Substitutions in an antibody Fv directed at a bacterial DUF7716 domain-containing protein

The target, a bacterial DUF7716 domain-containing protein, has the sequence: MNTLQGLQALITEKQGLPKVGWIFVDKNFDKTSAVALLGAVFHIPENEDDEFYGEDYLASWLEIPTFLAVIELRGKQLKDPNVEDIANAAVYYLENDDFLE

The starting binder, an antibody Fv, has the sequence: VH: EVQLVESGGGLVQPGGSLRLSCAASGFTLDLATFNWVRQAPGKGLEWVGEIMILFDLSTTHYAESVKGRFTISRDDSKNSLYLQMNSLKTEDTAVYYCARRVLPLGKKQRKQYDMSPWGQGTTVTVSS VL: DIVMTQTPLSLSVTPGQPASISCKSSQSFLRKLRLKYLNWVLQKPGQSPQRLIYEASNRASGVPDRFSGSGSGTDFTLKISRVEAEDVGVYYCMQTYGDPTFGQGTKLEIK

This is the structural model for those sequences.
Amino acid sequence: MNTLQGLQALITEKQGLPKVGWIFVDKNFDKTSAVALLGAVFHIPENEDDEFYGEDYLASWLEIPTFLAVIELRGKQLKDPNVEDIANAAVYYLENDDFLE
Amino acid sequence: EVQLVESGGGLVQPGGSLRLSCAASGFTLDLATFNWVRQAPGKGLEWVGEIMILFDLSTTHYAESVKGRFTISRDDSKNSLYLQMNSLKTEDTAVYYCARRVLPLGKKQRKQYDMSPWGQGTTVTVSS
Amino acid sequence: DIVMTQTPLSLSVTPGQPASISCKSSQSFLRKLRLKYLNWVLQKPGQSPQRLIYEASNRASGVPDRFSGSGSGTDFTLKISRVEAEDVGVYYCMQTYGDPTFGQGTKLEIK
């Protein structure tokens, strides 16, 4: 399991993420809080055992292509979006099952 | 109607170059991966490479057998994808298909994890 | 790369008889998230490949219910309960979780 502390670290490492699969957060994490996402622990499975662990003991957050699309669209909407802009867009997606536009 | 139409196939000598086109209609090139898949005469299907398109971001990935020789690109103004094939070998002789995989993003897109649609294919023959 | 191995590579079937095609993957698809990436395509004579079964067991639109997909882990099966003349072609299992890979194909012919 690859773990990253904070949303900024996850954004910085985005090009090294797997092509497919889920990004997990801790069980019972408040996915509706953009502020909480800034300091969240993100878990990225590296193998099948990690995927089982994430499914059983963690909470799914965003699929990797969804996360990348959120960042890309926000960059089109705002010049040089900060980590809070990305957090707000991610929360919007989770609440609406659609991109913030 | 969602369609993909390949073109640009032909006869070329070993070491030559050829550019294939995949024209999309009924949808725009976005939030999808587009795949090139080939089929040698009498053989099965072999994945060649892909381009993943997320708005203005595009990333490419290639099979080891074609890496460094083949390049996939997009042209949004023509709603088309290209496969540039350089340093062609007789082993590259095949029918070349393009196929779409819609990414499971947003409520307006049907989630799709396989390839559909497929184009009709275009034939490349590499022969002396 | 995930290797997909099909057996048999060829079937000759009397119309009305069942057919079964096996596909074995080099990596496990036990999880429901990975099963979404396990698929079957059909290539009829002279045609391009077409979607047959997606997400391991779901029939594509217009596919008759005599076709069924099943399996998990490393072992997957496509079954045709009663083969008809229109079913001739080459059947491929494939995965799209990693770089896409296909089985070798199984050619179905009518006796």

Binder residues carry the prefix HC (heavy chain) or LC (light chain) and are numbered sequentially along each chain; unprefixed residues are the target's. The site is largely acidic. At the start, CDR-H2 lies against a helical surface formed by L68, A69, E72, L73 and K76, while CDR-H3 reaches P65, T66, Y93 and the loop around D97. The light chain meets V20, W22 and the glutamates E48, E51 and E55, and both chains form salt bridges with K19. All structures and effects described here are model predictions, untested by experiment.

(1) HC P104K replaces a CDR-H3 proline that only grazes E63 and Y93. The substitution appears beneficial to predicted binding and is carried forward. The lysine forms a salt bridge with D97, and HC K111 forms one with E63, although HC L105 leaves P65 and HC G106 loses its hydrogen bond to Y93. Added positive charge probably suits this acidic patch.

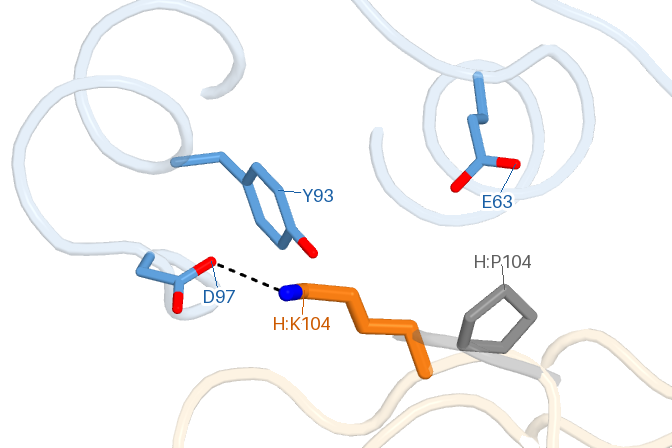
HC P104K beside E63, Y93 and D97, with the old side chain gray, the new one orange and target residues blue. Here and below, any dashes link polar atoms that lie close in one sampled model; the text follows the consensus of the predictions, so the two can differ.

(2) HC F55Y and HC L57Y alter CDR-H2 together, where the phenylalanine rests on A69, E72, L73 and F99 and the leucine on E72. Predicted affinity falls sharply relative to the running best. HC Y55 keeps only L73, HC Y57 stays on E72, and HC M52 and HC L54 leave P65. This mutant alone cannot divide the loss between the tyrosines.

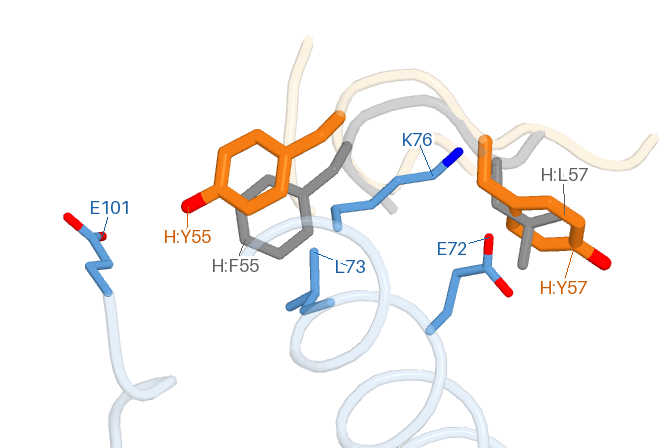
HC F55Y and HC L57Y with E72, L73, K76 and E101, the old binder overlaid on the new pose.

(3) HC L57Y alone replaces the leucine lying against E72. For this mutant, the computed binding verdict is strongly unfavorable. Tyrosine still touches E72, but HC M52 and HC L54 again leave P65, and the bridge from HC K104 to D97 breaks. The larger ring may be hard to accommodate here.

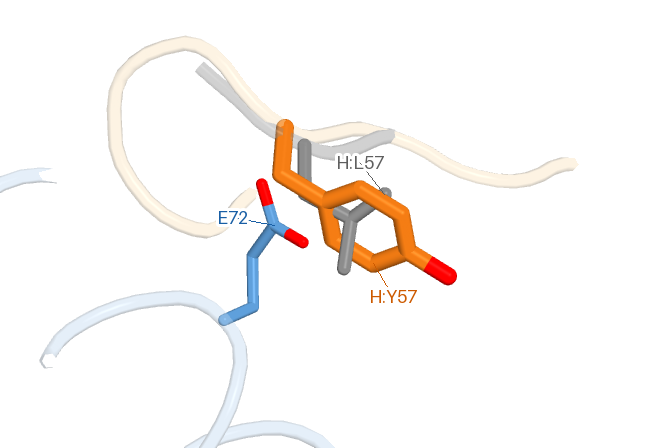
HC L57Y with E72, the old binder overlaid on the new pose.

(4) HC F55Y alone adds a hydroxyl to the ring that contacts A69, E72, L73 and F99. The expectation is that it greatly weakens binding. The ring exchanges F99 for K76, and HC K104 loses its bridge to D97. A hydroxyl is plausibly costly to bury against A69 and L73. Each tyrosine is thus damaging by itself.

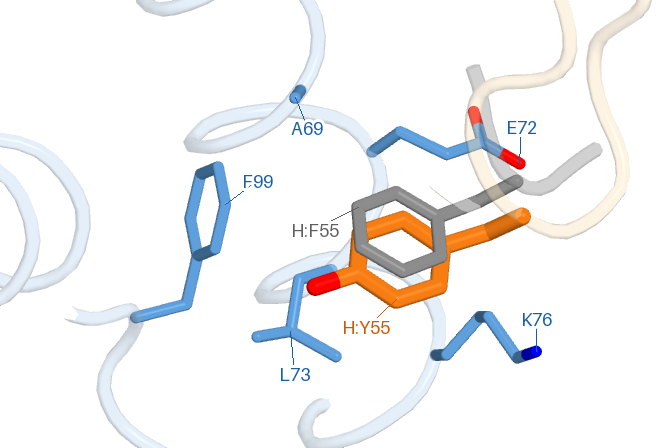
HC F55Y with A69, E72, L73, K76 and F99.

(5) HC L57H and HC K107N replace the leucine on E72 and a CDR-H3 lysine that shares a backbone hydrogen bond with D97. The predicted verdict is a severely impaired binder. Histidine touches E72 and K76, asparagine merely brushes N96, and HC E50 loses its bridge to K19. Removing positive charge near an acidic loop may contribute, but neither substitution is isolated.

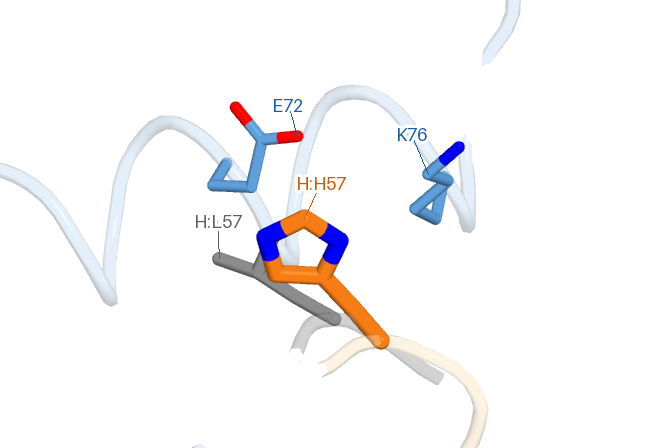
HC L57H with E72 and K76, the old binder overlaid on the new pose.

(6) HC F55R puts a charged side chain in place of the ring on A69, E72, L73 and F99. It appears highly detrimental to modelled binding. The mutant cannot be placed reliably on the target, so its contacts are unknown. Despite the nearby E72, this spot seems to need a nonpolar ring.

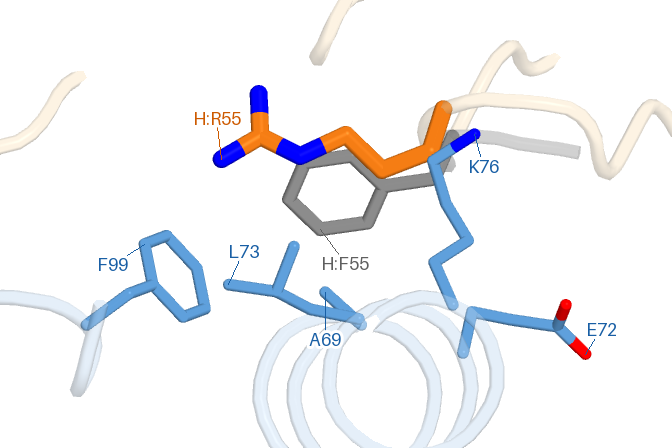
HC F55R overlaid on the earlier design's pose, with A69, E72, L73, K76 and F99.

(7) LC L33D and LC T96G replace a CDR-L1 leucine touching E55 and a CDR-L3 threonine with no stable target contact. Predicted affinity increases, and both join the running best. The aspartate sits near the like-charged E63, and the glycine makes no steady contact. Elsewhere HC F55 regains K76, HC L105 regains P65 and HC R110 hydrogen-bonds to Y93, while both bridges gained in the first mutant disappear. The benefit may come from this heavy-chain rearrangement, and cannot be assigned to either substitution.

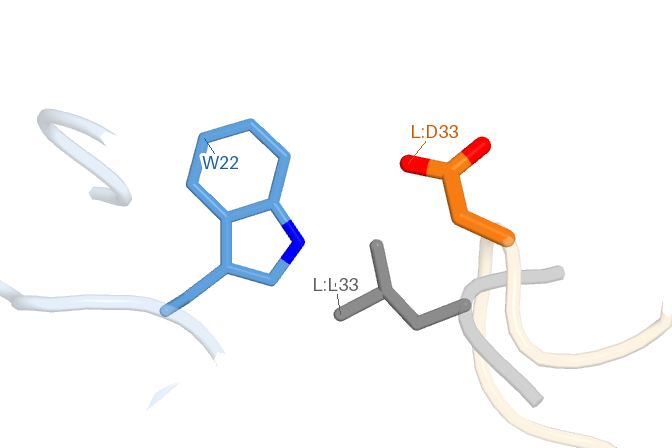
LC L33D with W22, the old binder overlaid on the new pose.

(8) HC L57Y recurs in the new background, where the leucine touches L68 and E72. Here the computed binding verdict is unfavorable. Tyrosine keeps both partners, so the contacts do not explain the loss, though a poorer fit of the ring remains plausible.

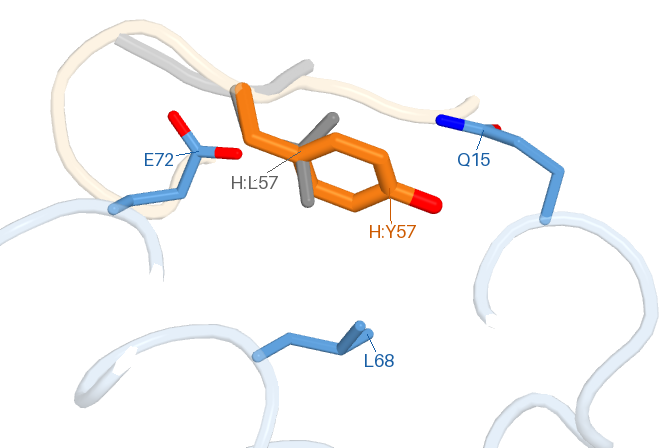
HC L57Y with Q15, L68 and E72.

(9) HC L54I moves the branch point of a CDR-H2 side chain resting on P65, L68 and A69. The prediction is that it weakens binding. Isoleucine retains these partners, but HC R110 loses hydrogen bonds to Y93 and the D97 backbone. Branching nearer the main chain may subtly change how the binder sits.

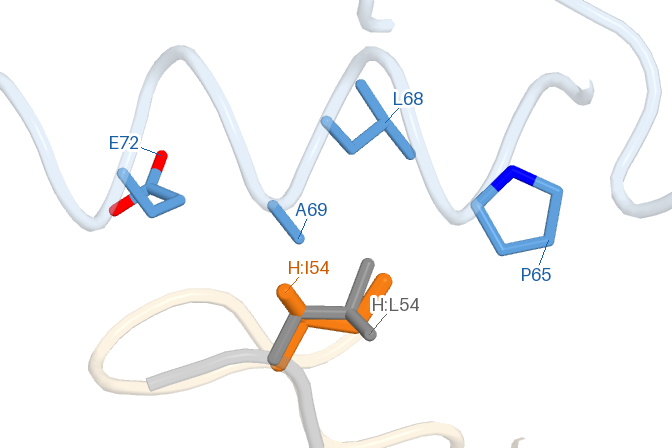
HC L54I with P65, L68, A69 and E72.

(10) HC R110G removes a CDR-H3 arginine that hydrogen-bonds to Y93 and the D97 backbone and pairs with the D97 carboxylate. The modelled verdict is an impaired binder. Glycine holds no lasting contact. HC K107 settles against D97 and LC D33 bonds to W22, apparently without replacing what the guanidinium group supplied.

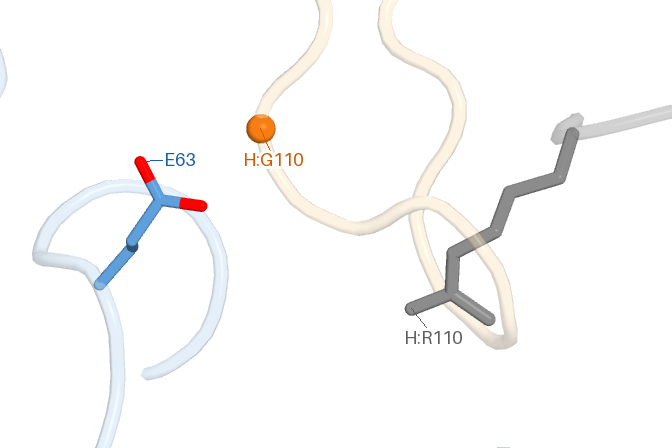
HC R110G with E63, the old binder overlaid on the new pose.

(11) HC D114G removes a CDR-H3 aspartate with no steady partner on the target. It appears inconsequential for predicted binding and is not retained. Glycine likewise has no partner, while LC D33 gains a hydrogen bond to W22 but approaches the like-charged E55. The position probably contributes little to recognition.

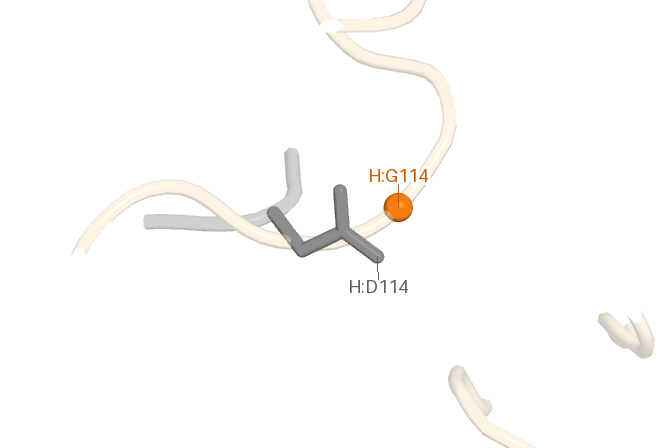
HC D114G, with no target residue close enough to be drawn.

(12) HC M52L replaces a CDR-H2 methionine in light contact with K19 and P65. Computed affinity drops far below that of the running best. Leucine makes no stable contact, and HC R110 loses its hydrogen bonds to Y93 and D97. So large a loss suggests that the unbranched methionine helps position the surrounding loops.

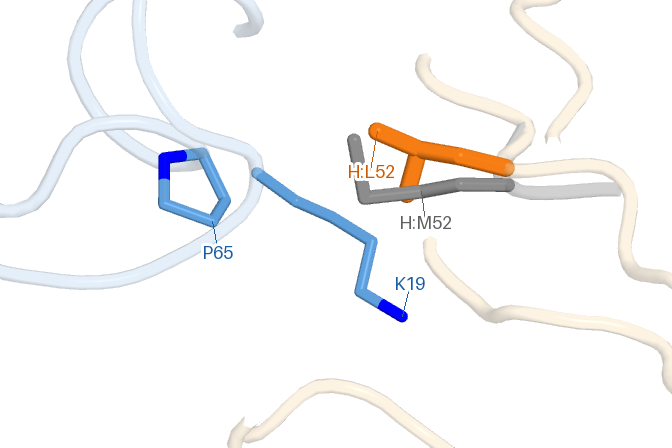
HC M52L with K19 and P65.

(13) HC L105M replaces the CDR-H3 leucine lying on P65, T66 and F99. For this substitution, the predicted binding verdict is favorable, and it is carried forward. Methionine keeps the same partners, and LC D33 is no longer close to E63. A flexible side chain may fit this patch better, and reduced charge repulsion may also help.

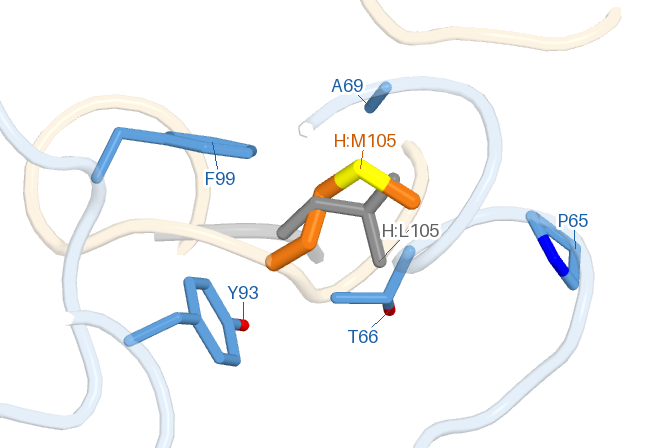
HC L105M with P65, T66, A69, Y93 and F99.

(14) HC D56M replaces the CDR-H2 aspartate that forms a salt bridge with K76. It is expected to weaken binding greatly. Methionine only skims E72, HC F55 leaves K76, and HC R110 loses its hydrogen bonds. The charge pair probably anchors CDR-H2 on the helix.

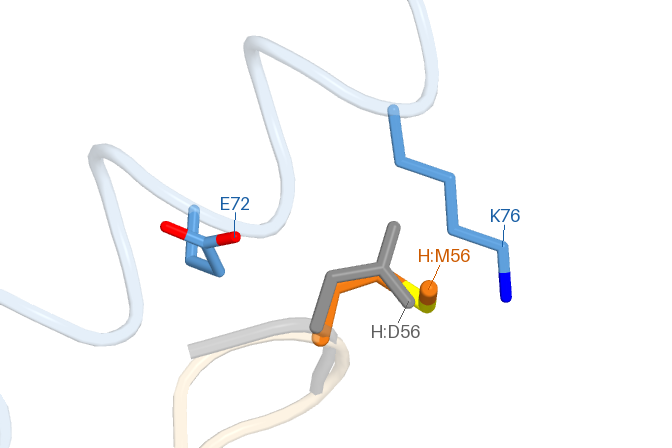
HC D56M with E72 and K76.

(15) HC L57K and LC Y97W replace the leucine on L68 and E72 and a CDR-L3 tyrosine that touches V20 and hydrogen-bonds to E51. The computed verdict is an impaired binder. Lysine keeps only E72, and tryptophan lies against V20 and E51 without the hydrogen bond. HC M52 and HC L54 also leave P65. Either substitution, or both, could be responsible.

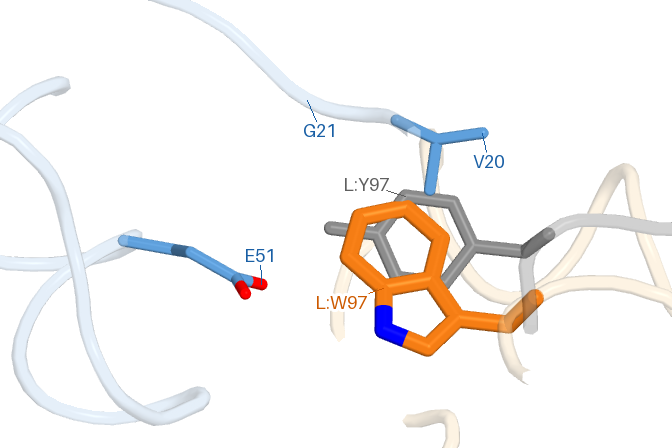
LC Y97W with V20, G21 and E51.

(16) HC F55K puts lysine in place of the ring now contacting A69, E72, L73 and K76. It appears highly detrimental to predicted binding. As with arginine, no dependable pose emerges, again suggesting that a positive charge cannot stand in for the phenyl ring.

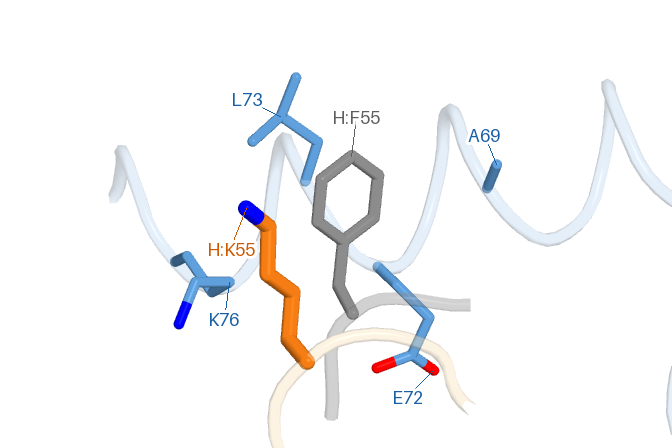
HC F55K overlaid on the earlier design's pose, with A69, E72, L73 and K76.

(17) HC F55I exchanges the same ring, on A69, E72, L73 and K76, for a smaller aliphatic group. Modelled affinity decreases steeply relative to the running best. Isoleucine misses A69 and the pose shifts, taking HC L54 and HC M105 off P65 and HC L57 off L68. Hydrophobicity alone seems insufficient without the ring's size and flat shape.

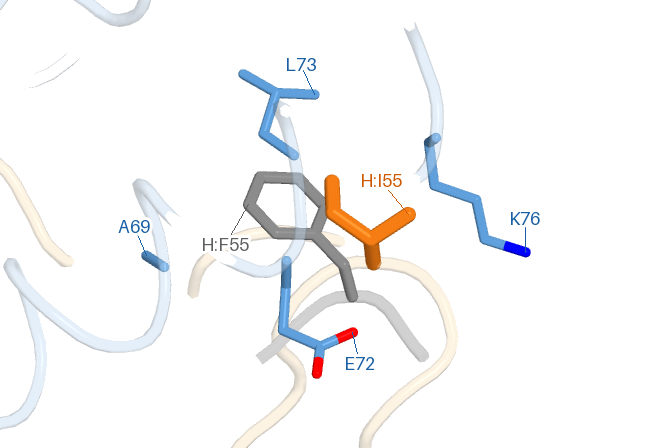
HC F55I with A69, E72, L73 and K76.

(18) HC G106Q adds a side chain to a CDR-H3 glycine whose backbone hydrogen-bonds to Y93. The expectation is that binding is essentially unchanged, and the running best stands. Glutamine and HC F55 both touch F99, and the HC M105 backbone takes over the bond to Y93, which may explain the tolerance.

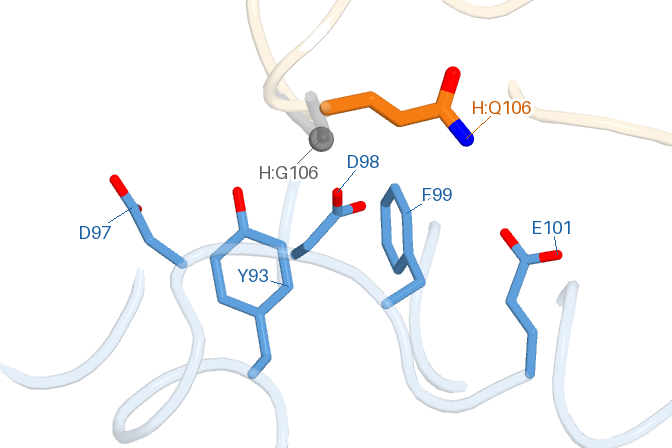
HC G106Q with Y93, D97, D98, F99 and E101.

The best design overall carries HC P104K, HC L105M, LC L33D and LC T96G. It is predicted to bind far better than the starting Fv, and its interface is modelled with confidence.

Its sequence is: VH: EVQLVESGGGLVQPGGSLRLSCAASGFTLDLATFNWVRQAPGKGLEWVGEIMILFDLSTTHYAESVKGRFTISRDDSKNSLYLQMNSLKTEDTAVYYCARRVLKMGKKQRKQYDMSPWGQGTTVTVSS VL: DIVMTQTPLSLSVTPGQPASISCKSSQSFLRKDRLKYLNWVLQKPGQSPQRLIYEASNRASGVPDRFSGSGSGTDFTLKISRVEAEDVGVYYCMQGYGDPTFGQGTKLEIK

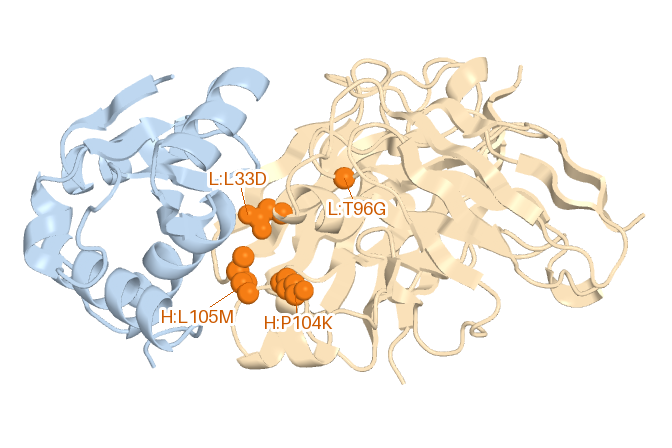
The final complex, with the target pale blue, the binder pale orange and side chains that differ from the start as orange spheres.

Against this target, the predictions favor a closely fitted CDR-H2 on the surface from P65 to K76: phenylalanine at HC 55, leucines at HC 54 and HC 57, methionine at HC 52, and aspartate at HC 56 to pair with K76. In CDR-H3 they favor methionine at HC 105 against P65, T66 and F99, and arginine at HC 110 for Y93 and D97. Lysine is preferred to proline at HC 104, although its salt bridge does not persist. HC 106 and HC 114 each tolerate the substitution tried.

The favored design also matches charges, with LC R31, LC R34 and LC K36 facing glutamates and HC E50 and LC D99 flanking K19, though no mutant probes these positions. It retains LC Y97 on V20 and E51, and LC L33D and LC T96G are supported only as a pair. The predictions disfavor tyrosine, isoleucine or a positive charge at HC 55, tyrosine at HC 57, and removal of the charges at HC 56 and HC 110. In CDR-H2, they count against even conservative changes of shape.